Designing a minibinder against guanylate kinase

The target is guanylate kinase: MAHIFVLIGASGVGKTTIAKQVVLNSEYLVMPVGVTTRRPRVDEKQYIDYRFISQSQFKGWKHTGLFIETTKVRDEYYGYLKEDINNPMEHGYDILLILTHQGLAPLKKLYEDQVTSIFIAPPSEAELIQRRIKRREDIPFNLDPDLFGKNHSYSFTIVNNHLPTACRQVGLIREFVKRGKKANYD

The starting minibinder is: MTDEEYERYIRRAESLGDEELLEYIDRVAEMLDRAIRAGASDEDLERYWEVVQRLNQRYLRRRSRRRRRR

Predicted starting complex, target first:
Amino acid sequence: MAHIFVLIGASGVGKTTIAKQVVLNSEYLVMPVGVTTRRPRVDEKQYIDYRFISQSQFKGWKHTGLFIETTKVRDEYYGYLKEDINNPMEHGYDILLILTHQGLAPLKKLYEDQVTSIFIAPPSEAELIQRRIKRREDIPFNLDPDLFGKNHSYSFTIVNNHLPTACRQVGLIREFVKRGKKANYD
Amino acid sequence: MTDEEYERYIRRAESLGDEELLEYIDRVAEMLDRAIRAGASDEDLERYWEVVQRLNQRYLRRRSRRRRRR
């Protein structure tokens, strides 16, 4: 049965890098291209990093029910199209997504037990700040109070101290879940 | 893995500092990956995986308590 794995965590913790590497090293696992209303960064490409659309288009697509979930981050919208998830799953692929916590509930409503959430934590607050500075992100230093994932329940947790190890752990979670094992570790 | 070995992994983590615990998590995750490649039984893999998850959770709980005090 096809399965959906969801990476959740603070900006700069390494979710995108982990997801790309895990997909690259895995068979029958895809990361759909998300849809966003923010402008592309200088190094981002249409239909590769995101499907970049206007806010007017996004609202129209949302009104007609084309998204599985949508989230607002600051003043921009993010979402995944139903067809971009359902089509690969119908062809035997597992899905790897990046969501905020708010996006998890709508996804679970549609897919129920096919959804596995993985919280990615930084090794420390100081390390996260340094990673954000290197990425030139505009980060408010009123830091996320749930940096280490305490306020919500997730299926699995990983500390991203070392990228290859974090990627290995995501792959191992997929192996575990695909063997029909349930995990709800508090 | 035996129950005695499992408890040994968990007990050892109690004596490690933060950096040492992170390195320990990496080593146990590598052992699990090697066991999968070697065709280990589902029962053995489940035990190794349980260790990895509990070590991650222990580290994050430790960090959360320290952050709260600030």

All structures here are computer models of the binder with its target, and all binding outcomes are predicted from them rather than measured.

The binder's E46, in its third helix, rests against target F176 and forms a salt bridge with K181. What does E46V do?

Result: Predicted binding is unchanged, so the starting design remains the current lead. Valine keeps the F176 contact without the salt bridge, suggesting that the charge is dispensable.

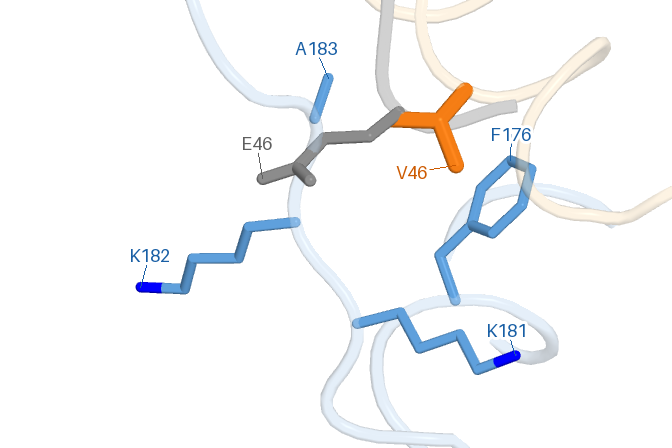
E46V near target F176 and K181, with the old side chain gray, the new one orange and target residues blue. Each close-up shows one of several predicted models, with close polar atoms joined by dashes; the description keeps to bonds found in a majority of the models.

Binder D26, in the second helix, lies against target T165, while binder E50 only grazes Y185. How does D26S/E50S fare?

Result: Predicted binding is reduced, and the mutant is dropped. The model cannot place it reliably on the target. Lost charge or less stable helices could be responsible.

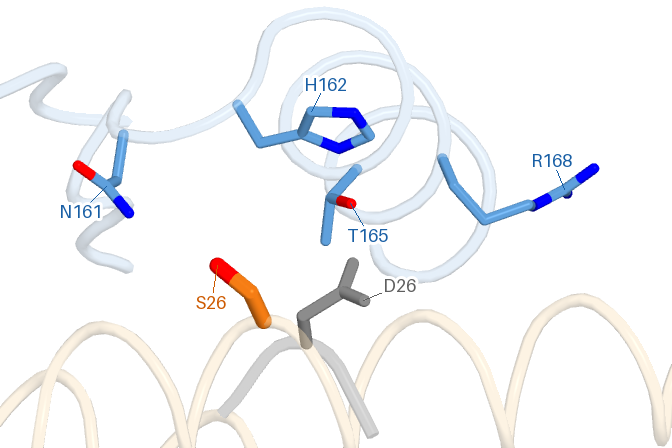
D26S near target N161, T165 and R168.

D26N/S64L replaces the same aspartate beside target T165, along with a serine that skims target F148 and K150. What follows?

Result: The pair is predicted to weaken binding and is discarded, again without a dependable bound structure. Both mutants at position 26 remove its negative charge, which may matter, but each carries a second substitution.

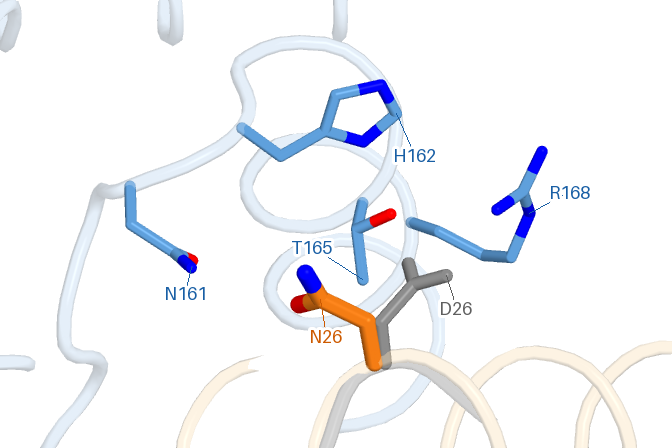
D26N near target N161, T165 and R168.

In the binder's second helix, L22 contacts target V159 and N161, and D33 forms a salt bridge with R168. What happens with L22Q/D33P?

Result: Predicted affinity is far lower, no binding position is convincing, and the current lead stands. Proline probably disrupts the helix and glutamine makes a greasy contact polar, though their effects cannot be separated.

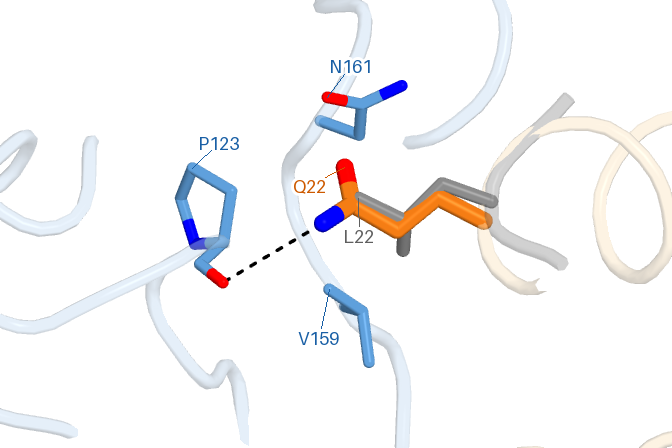
L22Q near target P123, V159 and N161.

Binder V52 sits against target Q169. Does the larger side chain of V52L make a difference?

Result: Predicted binding is unchanged, and valine stays. Leucine touches the same residue, so the extra carbon seems to add little.

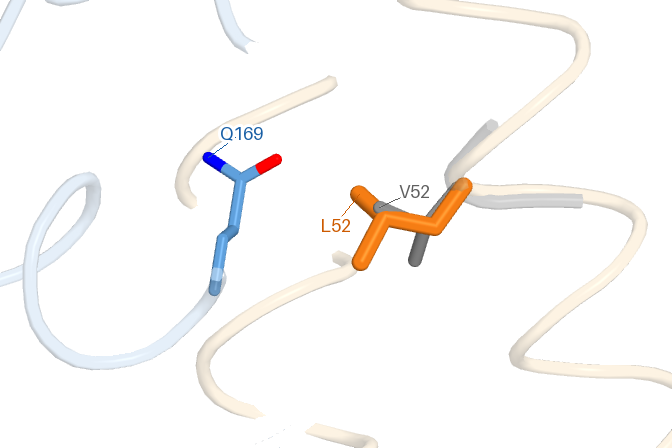
V52L beside target Q169.

In the binder's third helix, Q57 brushes target T157 and Y185, and R63 lies on F148. What is the effect of Q57K/R63M?

Result: Predicted binding is improved, and this mutant becomes the current lead. K57 hardly reaches T157, and M63 keeps the F148 contact. Methionine may suit the aromatic ring, while lysine may favor the target's acidic tail, but neither is tested alone.

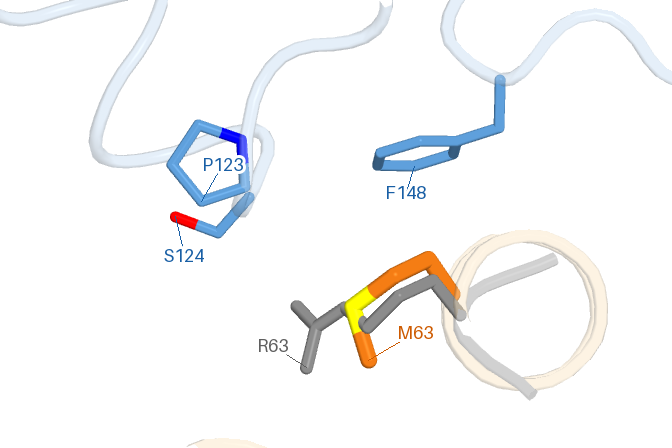
R63M near target P123, S124 and F148.

Binder M63 now rests on target F148, and S64 lightly touches F148 and K150. Where does M63Q/S64R leave binding?

Result: Predicted affinity is about the same, and neither substitution is kept. Q63 still meets F148, while R64 contacts F148 and K150 and hydrogen-bonds to the backbone of F148 and G149. Contacts lost at target E175 and Q169 may offset these additions.

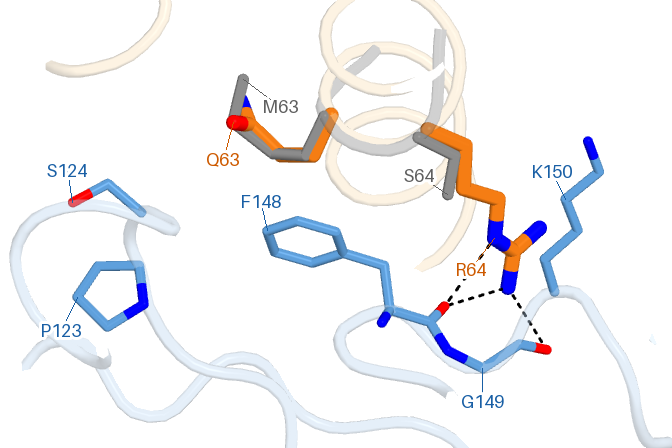
M63Q/S64R near target F148, G149 and K150.

Binder W49 lies against target F156, Q169, L172, I173 and F176, a mostly hydrophobic patch. How does binding respond to W49M?

Result: The substitution is predicted to strengthen binding and joins the current lead. Methionine gives up Q169 but retains the hydrophobic partners. Its flexible chain probably fits among them more easily than the rigid tryptophan ring.

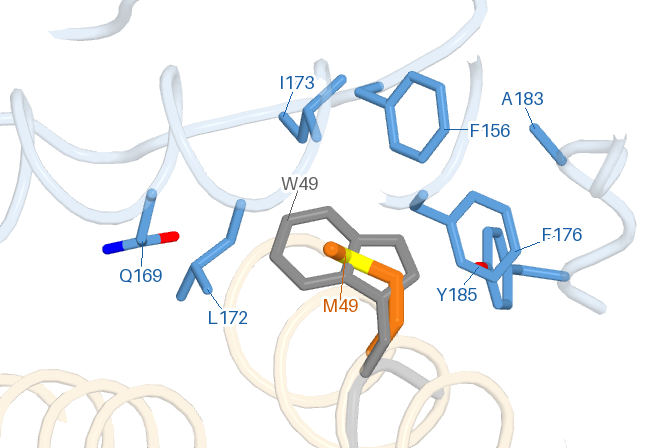
W49M among target F156, Q169, L172, I173 and F176.

Binder I36 touches target L172, and binder D42 forms a salt bridge with R179. Binder N56 contacts the target strand at T157 and I158, hydrogen-bonding to the backbone of T157 and V159 and to Q169. What does I36F/D42E/N56Q do?

Result: Predicted affinity is higher, and all three substitutions are carried forward. F36 reaches E175 as well as L172, Q56 keeps the hydrogen bonds and adds packing against V159, and E42 only grazes R179 and K181. Elsewhere, binder L22 gains target P123 and binder E30 hydrogen-bonds to T165, while binder D33 loses its salt bridge. Fuller packing may explain the gain, but the credit cannot be assigned to one substitution.

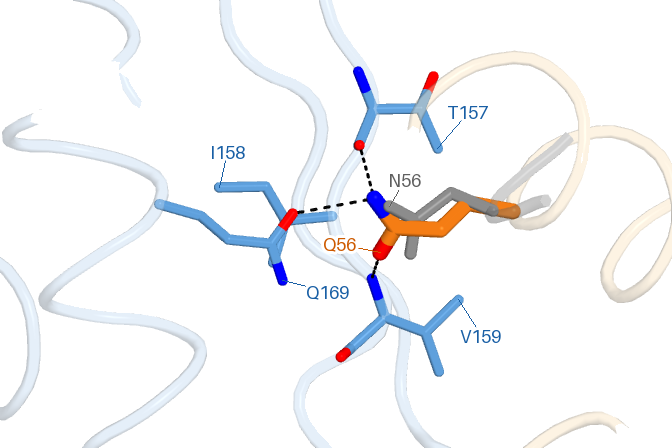
N56Q near target T157, I158, V159 and Q169.

Binder E42 sits loosely by target R179 and K181, while binder Q56 lies along T157 to V159. What comes of E42K/Q56N?

Result: Predicted binding is reduced, so the current lead is retained. K42 puts a positive charge beside target K181, N56 loses the packing against V159, and binder E30 leaves T165, although the D33 salt bridge returns. Repulsion, the shorter side chain at 56, or both could be to blame.

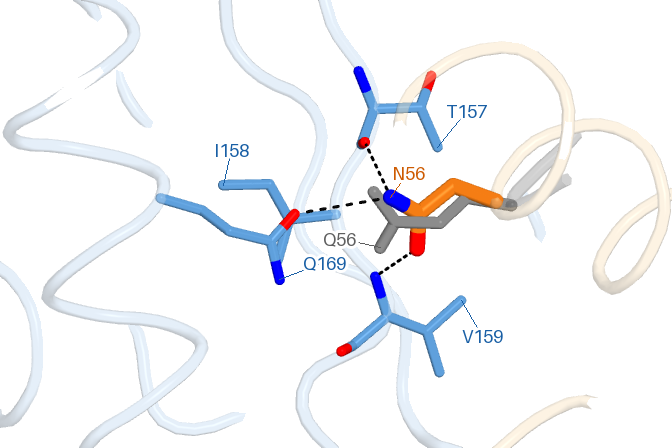
Q56N near target T157, I158, V159 and Q169.

What if that same glutamate near target R179 and K181 is changed alone, with E42D?

Result: Predicted binding is unchanged, and E42 stays. Aspartate restores the R179 salt bridge and contacts K181 without evident benefit. This suggests that the earlier triple mutant owes its gain to F36, Q56 or both.

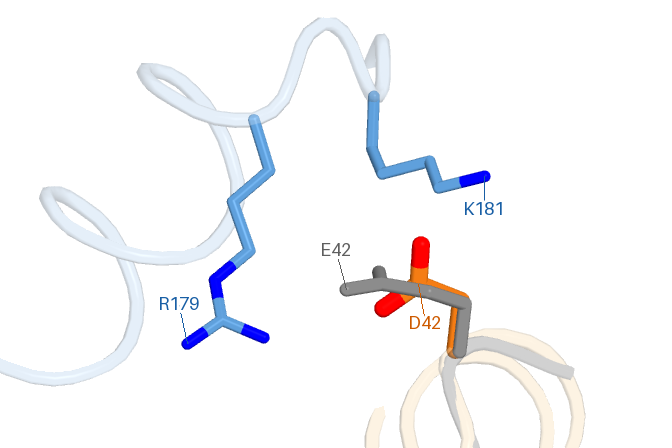
E42D beside target R179 and K181.

Binder R54 makes only glancing contact with target N184 and Y185. Does R54K matter?

Result: Predicted affinity holds level, and the substitution is not adopted. Lysine has no lasting contact with the target, consistent with a peripheral position.

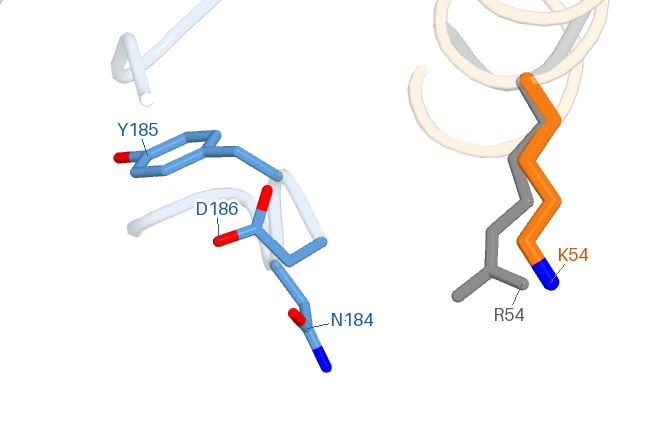
R54K near target N184, Y185 and D186.

Binder L22 nestles against target P123, V159 and N161. How does L22F fare?

Result: This substitution is predicted to weaken binding greatly, and leucine stays. Phenylalanine touches the same residues, but farther along the helix binder A29 loses target Q169 and binder E30 loses T165. The bulky ring may push the helix out of position.

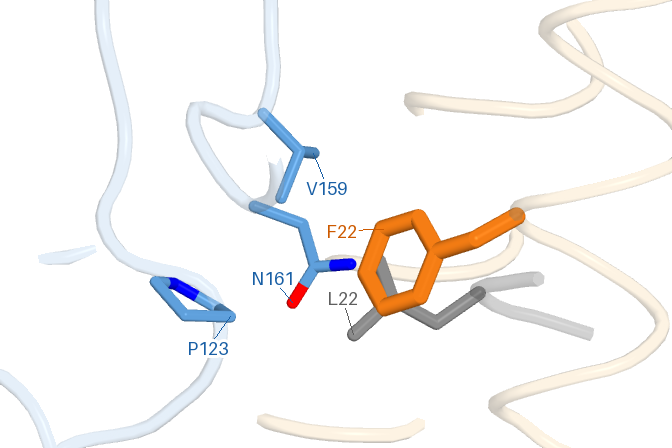
L22F against target P123, V159 and N161.

Binder L60 contacts target A121, F148, T157 and V159, while binder S64 skims F148 and K150. What is the effect of L60A/S64A?

Result: Predicted binding is unchanged, as is the current lead. A60 hardly touches F148, binder Q56 loses its packing on V159, and A64 settles against F148 and K150. The contacts do not readily explain why losing so much packing costs so little.

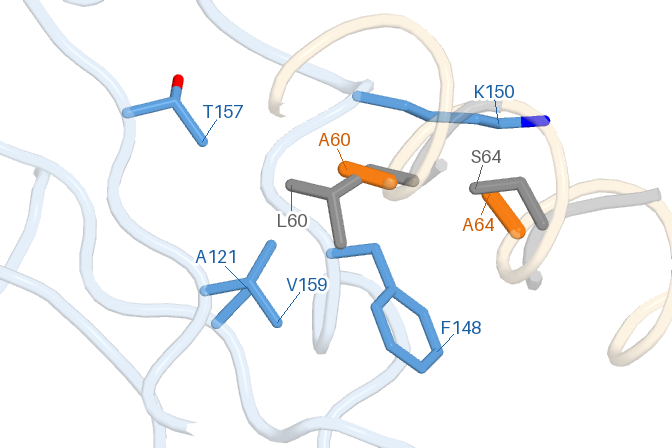
L60A/S64A near target A121, F148, K150, T157 and V159.

Binder Q53 lies against target F156 and Y185 and hydrogen-bonds to the backbone of T157. What happens with Q53D?

Result: Predicted affinity is lower, so glutamine is retained. Aspartate keeps the hydrogen bond but loses both aromatic neighbors, and a salt bridge between binder K57 and target D186 disappears. It is probably too short, and its charge may be unwelcome here.

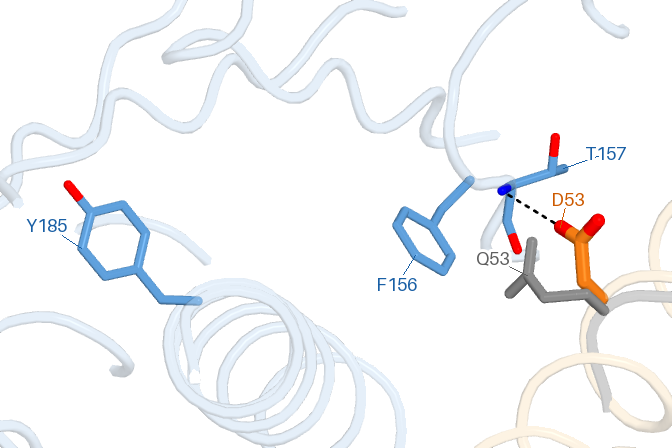
Q53D near target F156, T157 and Y185.

The best design carries I36F/D42E/W49M/N56Q/Q57K/R63M, with a confidently modeled interface and far higher predicted affinity than the start: MTDEEYERYIRRAESLGDEELLEYIDRVAEMLDRAFRAGASEEDLERYMEVVQRLQKRYLRRMSRRRRRR

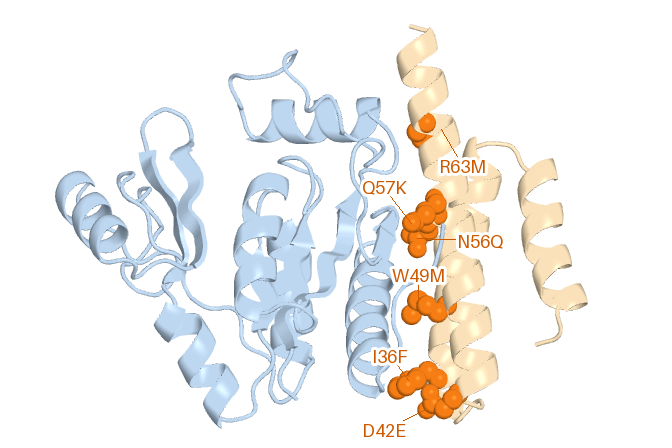
The final complex, with the target pale blue, the binder pale orange and side chains that differ from the start as orange spheres.

The predictions favor a binder that covers the target's hydrophobic patch around F156, L172, I173 and F176 and hydrogen-bonds to the strand at T157 and V159. On the patch, they prefer flexible methionine to tryptophan at binder position 49. Along the strand, they prefer glutamine to aspartate at 53, where it also reaches the aromatic rings. At 22, against target P123 and V159, they favor the moderate size of leucine.

Binder F36 on target L172, Q56 on the strand, K57 near D186 and M63 on F148 are also favored, though only as parts of combined changes. Binder D26, which hydrogen-bonds to target N161 in the final model, seems worth keeping. Positions 46, 52, 54, 60 and 64 tolerate some change, as does the choice of acid at 42, and individual salt bridges at 42 and 46 add little to predicted binding.

The clearest things to avoid are an aromatic ring at 22 and aspartate at 53. On less direct evidence, the predictions also disfavor glutamine at 22, proline within the second helix and a positive charge at 42 facing target K181.